# Mutating a nanobody against a bacterial antitoxin

A tyrosine on one of the target's helices stood out in this site, with residues from both CDR1 and CDR2 of the starting nanobody gathered around it. The target was an antitoxin from the bacterial candidate phyla, possibly a single domain of that protein. Nothing here was measured: the structures were computed, and every binding outcome was inferred from them.

Target sequence: MVNHIAITKARINLGSIVKRAHLNGEYFILEKYGIPIAGIMNGNEMEDYLGINKKRVKQKYKKLSSRDKAY

Starting nanobody: QVQLQESGGGLVQAGSSLRLACAATGSGFRFIIMGWYRQAPGKQRGMVAIIFRKGVISYADSVKGRFTISRDNAKNTVYLQMNSLKPEDTATYYCHAFAADLDSELGPISGYWGQGTQVTVSS

Structure prediction before any mutation:
Amino acid sequence: MVNHIAITKARINLGSIVKRAHLNGEYFILEKYGIPIAGIMNGNEMEDYLGINKKRVKQKYKKLSSRDKAY
Amino acid sequence: QVQLQESGGGLVQAGSSLRLACAATGSGFRFIIMGWYRQAPGKQRGMVAIIFRKGVISYADSVKGRFTISRDNAKNTVYLQMNSLKPEDTATYYCHAFAADLDSELGPISGYWGQGTQVTVSS
């Protein structure tokens, strides 16, 4: 489900929005005067969209896992 | 370096159809969300339809059932099929994309706009 919401309403409701994005997989497009400024989505899904950033994150964790592992 | 090029606008009579296309170019970019916004004189720009790379779609209530958005990920092109056009659909239609620079260390996602294409629907 994609929700279009004004930035001011998103600020007031941020805790609920984050829960809905995380747990229900909802998408939020934050708007100012009808202009899409930012979005909120599930963090794991964002990493999937960014593909290349996953490779860089994996490289960082490979470097860390030569001593200790944090994820 | 991202460029969005729109086509397909024009002047048509009410009840007619138009198909808009927007081709996105940008080496090293992934186009995550593409879509269409429109602005009539004296009004704010507003969402018409958006489509995510993985196929999630959202429509404005005013166009549901009449407009269909689709995308071709191989061509980085988004389409808007506009059926049963009404005079109220008269506006400049802008292509918009949220795109990630895959070569950037942080991979920032930014919004990009086309120049707009005019759709005019006469009664």

Numbering runs sequentially along each chain and follows no antibody scheme. The tyrosine was target Y49. Beside its helix, target strands presented V2, H4, Y27, I29, I35, P36 and I37 to the binder's CDR2, CDR3 and framework. Each step mutated the template, meaning the best design up to that point, and was judged against it.

## Step 1: L102Y+L106W

The L102Y+L106W variant was predicted to bind more loosely than the template. In CDR3, binder L102 had only grazed target L50, and binder L106 had only grazed target R56. With two aromatics in their place, the complex could not be modelled reliably. The extra bulk may have disturbed the loop, but neither mutation could be blamed individually.

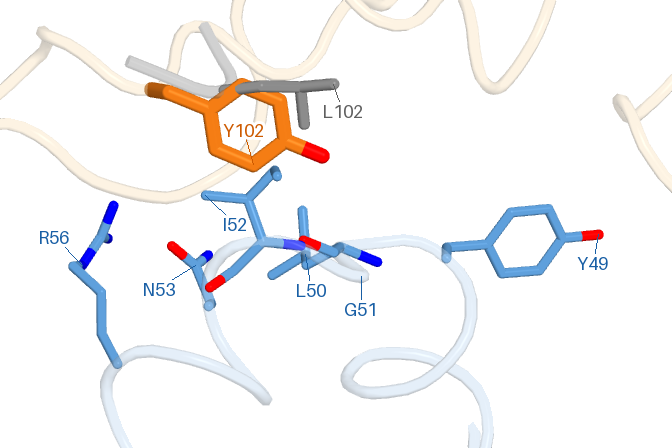
L102Y, with the variant overlaid on the earlier pose near target L50, G51 and R56; in close-ups, old side chains are gray, new ones orange and target residues blue. Dashes in these pictures mark polar contacts in a single prediction; the text counts only contacts that most of the models share.

## Step 2: S58G

Predicted binding deteriorated after S58G. In CDR2, binder S58 had rested against target V2 and hydrogen-bonded to target H4. Glycine offered no side chain to either and made the backbone more flexible, which may explain why no dependable binding arrangement emerged.

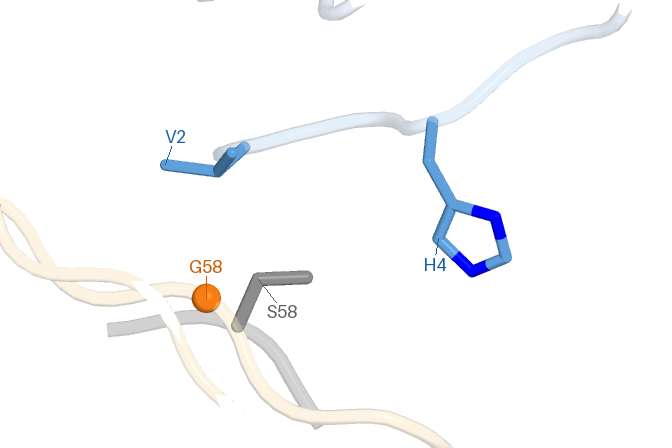
S58G beside target V2 and H4.

## Step 3: F98W+L102F

The computed effect of F98W+L102F on binding was favorable. Binder W98 in CDR3 lay against target P36 and I37, as the phenylalanine had, but with a broader ring. Binder F102 settled against target L50 and G51, where leucine had merely brushed L50. Either mutation, or both, may have helped by covering more nonpolar surface. The pair entered the template.

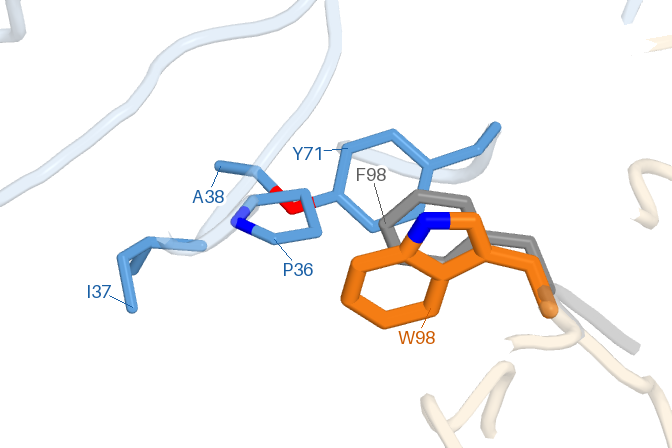
F98W near target P36, I37 and A38.

## Step 4: K54R

K54R seemed to diminish predicted affinity sharply. Binder K54 in CDR2 had formed a salt bridge with target D48 while leaning on target Y49. Arginine preserved the charge, yet the variant could not be placed with confidence. Its wider, flat tip perhaps fitted poorly where lysine's compact amine had sat.

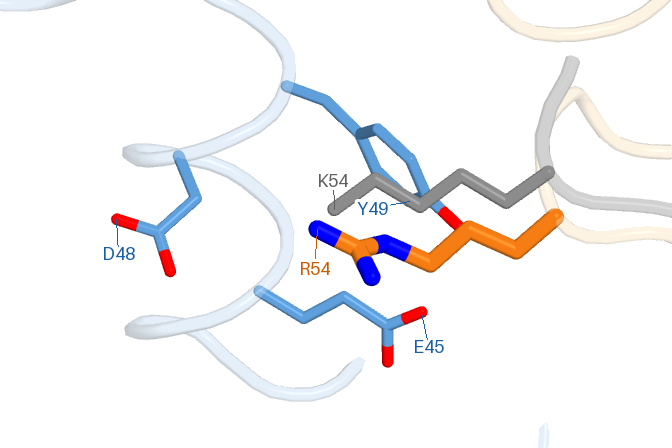
K54R near target E45, D48 and Y49.

## Step 5: V56I

The V56I variant was expected to bind less tightly than the template. Both valine and isoleucine at this CDR2 position contacted target Y27, so the added carbon found no new partner. Meanwhile, the salt bridge between binder K54 and target D48 disappeared, suggesting that the larger side chain had nudged the loop.

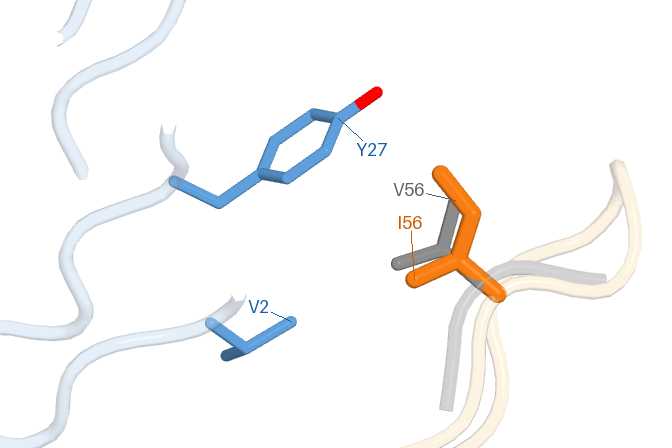
V56I near target V2 and Y27.

## Step 6: S58G

S58G, now made in the template carrying W98 and F102, hurt predicted binding badly. The binder again gave up serine's contact with target V2 and its hydrogen bond to target H4, and the modelled complex became uncertain. The CDR3 mutations evidently did not compensate for that loss.

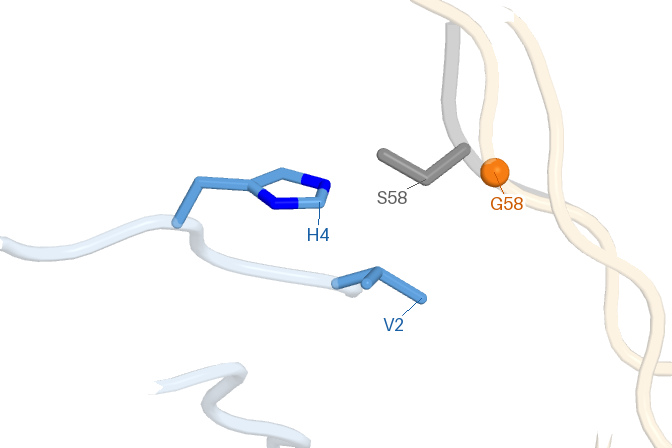
S58G alongside target V2 and H4.

## Step 7: F52N+R53Q

Modelling made the F52N+R53Q variant a far looser binder than the template. In CDR2, binder F52 had covered target V2 and Y27, while binder R53 had only skimmed target Y49. The two amides yielded no reliable complex. Removing an aromatic ring from a nonpolar patch was a plausible cause, although neither mutation was made alone.

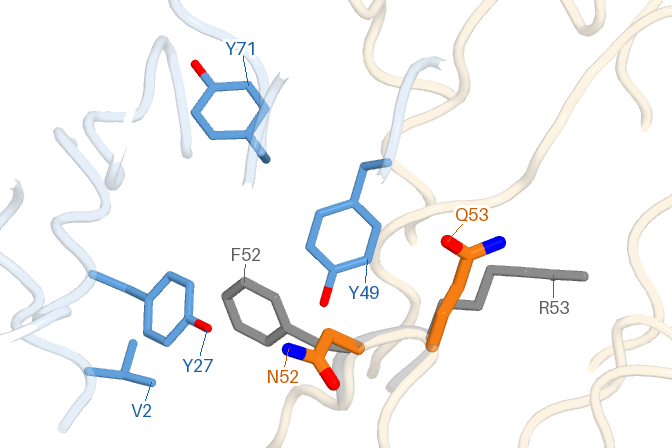
F52N+R53Q, with the variant overlaid on the earlier pose near target V2, Y27 and Y49.

## Step 8: I109F

Computed binding deteriorated greatly after I109F. Binder I109 in CDR3 had nestled against M46 and L50 on the target helix. Phenylalanine was also hydrophobic, but left the binder's placement unresolved. This patch probably suited a branched aliphatic shape better than a long, rigid ring.

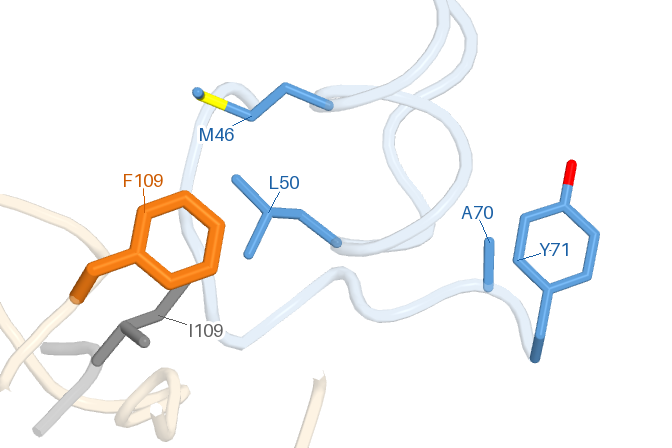
I109F near target M46 and L50.

## Step 9: H96Y

The predicted effect of H96Y was strongly detrimental. Binder H96, at the base of CDR3, had sat against target P36, which also touched binder Y37, W98 and W113. No trustworthy complex was obtained with tyrosine, perhaps because this cluster of rings had no room for a longer member.

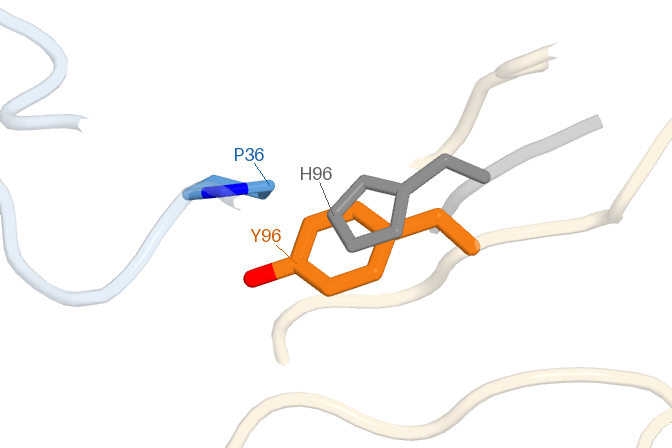
H96Y beside target P36.

## Step 10: I33V

I33V appeared to lower the expected affinity. Binder I33 in CDR1 had made only glancing contact with target I29, yet shortening it left the complex poorly defined. That faint contact did not readily explain the result.

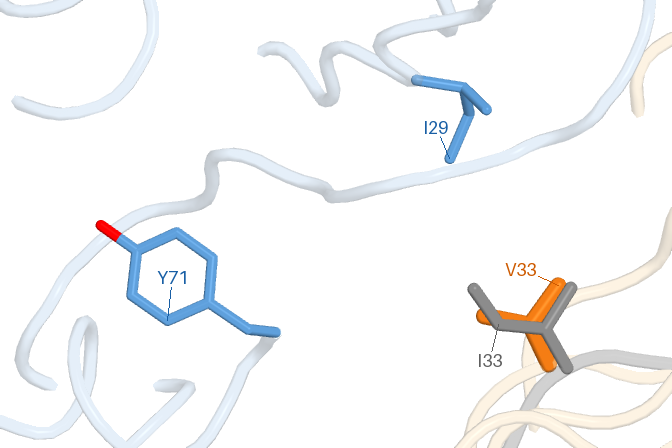
I33V near target I29 and Y71.

## Step 11: G107R

The G107R variant was predicted to bind far more tightly than the template. Binder G107 in CDR3 had made no consistent target contact. Arginine lay along target L50 and hydrogen-bonded to the backbone of target L50 and G51, where the helix ended. Helix ends often expose carbonyl oxygens, which suit a positively charged hydrogen-bond donor. R107 joined the template.

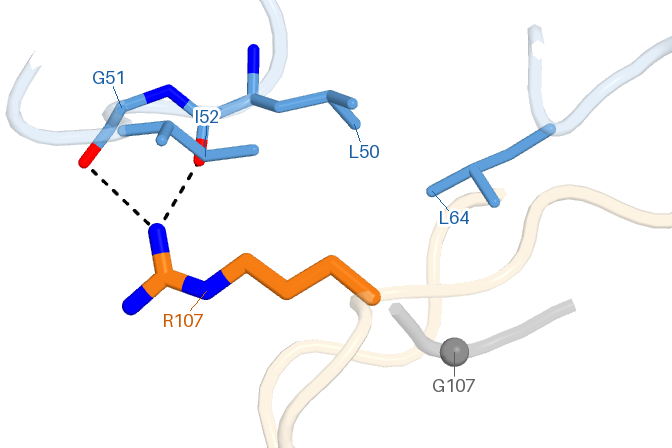
G107R near target L50, G51 and I52.

## Step 12: R107L

R107L did heavy damage to predicted binding. Binder L107 touched target I52, but arginine's backbone hydrogen bonds and its contact with target L50 were gone. Elsewhere, binder F52 gained contact with target Y49. These nonpolar contacts apparently could not replace the polar anchor.

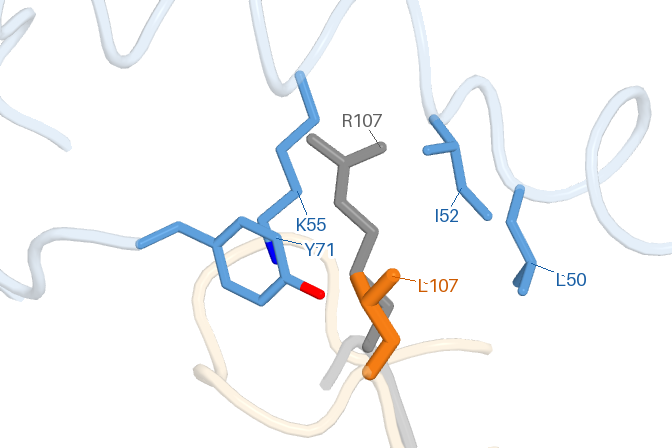
R107L, with the old binder overlaid on the new pose near target L50 and I52.

## Step 13: F102Y

With F102Y, the binder was predicted to be much looser than the template. Binder F102 had rested on target L50, and adding a single hydroxyl left no convincing complex. The polar group may have been awkward to accommodate against that nonpolar surface. This agreed with step 1, where tyrosine had also occupied position 102.

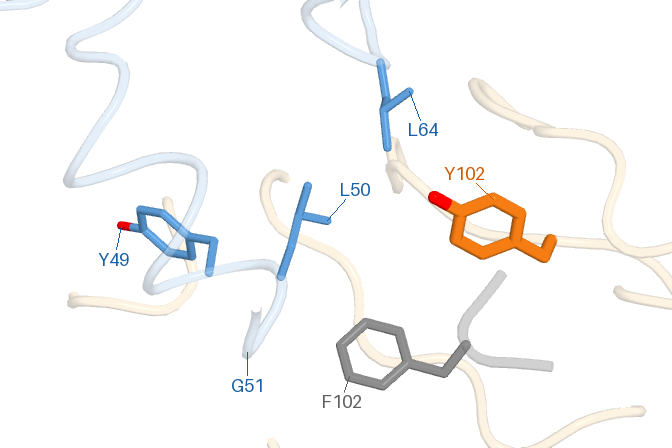
F102Y, with the variant overlaid on the earlier pose near target Y49, L50 and G51.

## Step 14: S58F

Expected binding fell steeply after S58F. A bulky ring replaced the small binder serine that had met target V2 and H4, and the binder could no longer be positioned reliably. Since glycine had also fared poorly, the position seemed to need both small size and a side chain able to hydrogen-bond.

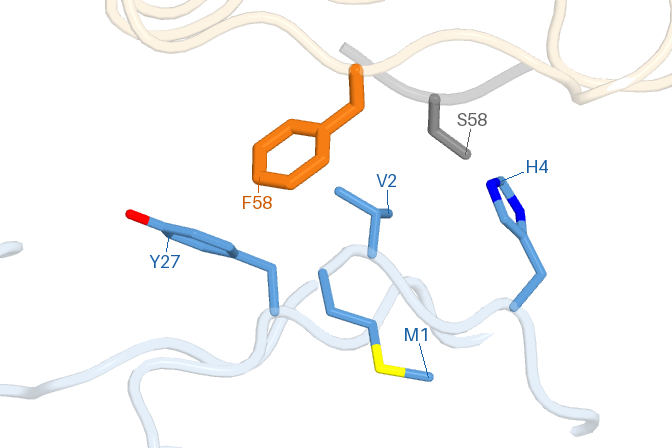
S58F near target V2, H4 and Y27.

## Step 15: R107Y

The modelled effect of R107Y was highly unfavorable. Binder Y107 lay against target L50 and I52 but made neither of arginine's backbone hydrogen bonds. Keeping contact with L50 was therefore not enough, which pointed to the charged, hydrogen-bonding tip as the important feature.

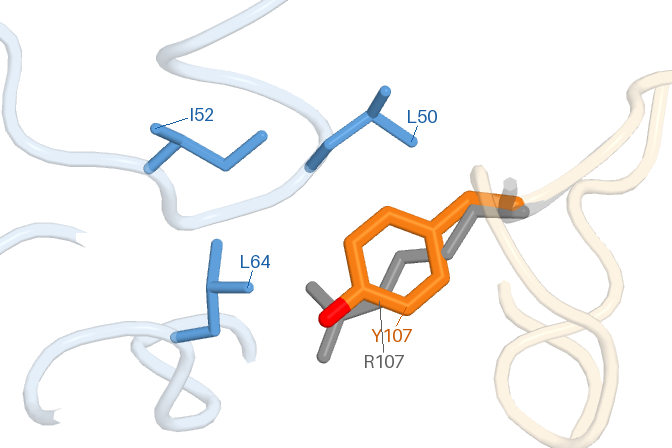
R107Y, with the old binder overlaid on the new pose near target L50 and I52.

## Step 16: R107K

R107K seemed to leave predicted affinity about intact. Binder K107 still lay along target L50 and hydrogen-bonded to its backbone, although the bond to target G51 was absent. A long cationic side chain reaching the L50 backbone apparently sufficed. With no clear gain, the template kept arginine.

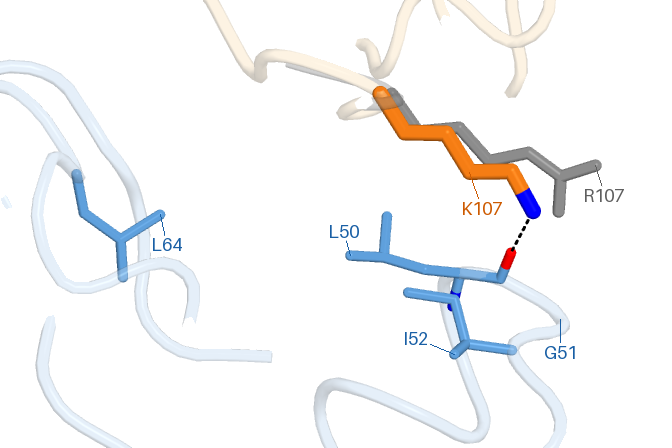
R107K near target L50, G51 and I52.

## Step 17: R53L

The R53L variant was computed to bind more tightly than the template. Binder position 53 in CDR2 contacted target Y49 both before and after, so no new partner explained the gain. Leucine may have met the aromatic ring with less flexibility to lose and no charge to shield from water. The mutation was kept.

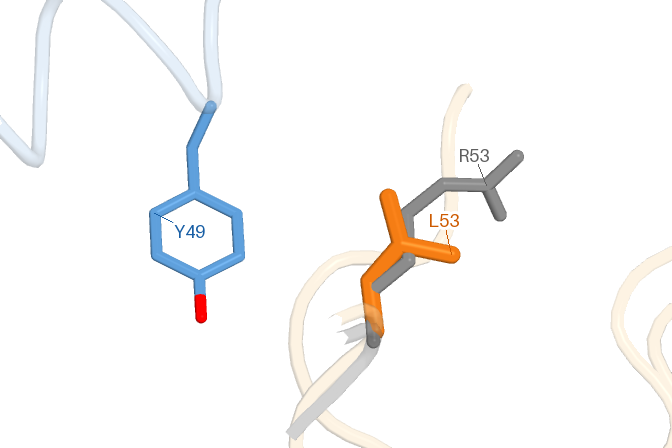
R53L beside target Y49.

## The resulting design

The best design overall carried R53L+F98W+L102F+G107R. Its interface was modelled with confidence, and it was predicted to bind far better than the starting nanobody.

Final sequence: QVQLQESGGGLVQAGSSLRLACAATGSGFRFIIMGWYRQAPGKQRGMVAIIFLKGVISYADSVKGRFTISRDNAKNTVYLQMNSLKPEDTATYYCHAWAADFDSELRPISGYWGQGTQVTVSS

In this model, binder K54 still touched target Y49 but lacked its original salt bridge to target D48, so that bridge was not indispensable. Binder R107 also sat near target R56, a possible source of repulsion.

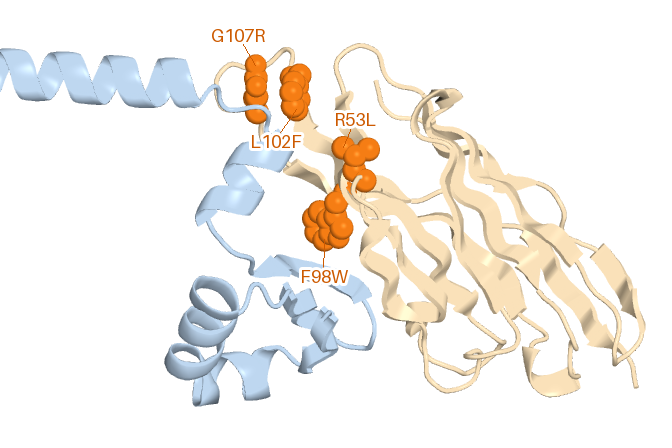
The whole final complex, with the target pale blue, the binder pale orange and side chains that differ from the start as orange spheres.

## What this target wants from a binder

At the end of the target helix, the predictions favored arginine or lysine at binder 107, hydrogen-bonding to the backbone at target L50. Glycine, leucine and tyrosine all did worse there. Nearby, they favored phenylalanine over tyrosine at binder 102, against target L50, and isoleucine over phenylalanine at binder 109, against target M46 and L50.

Around target Y49, they favored leucine at binder 53 and lysine over arginine at binder 54. Binder R30 and I32 also contacted this tyrosine but were never varied.

Along the target strands, the preferred binder residues were S58 at target V2 and H4, V56 at target Y27, and H96 at target P36. Binder W98 was favored together with F102, though never tested alone. The predictions also supported keeping binder I33 and, less directly, F52. Binder Y37, R45 and W113 supplied untested framework contacts around target I35 and P36.

The predictions argued against removing the hydrogen-bonding side chains at binder 58 and 107, adding bulk at 56, 58, 96 or 109, and assuming that a chemically similar residue would be harmless.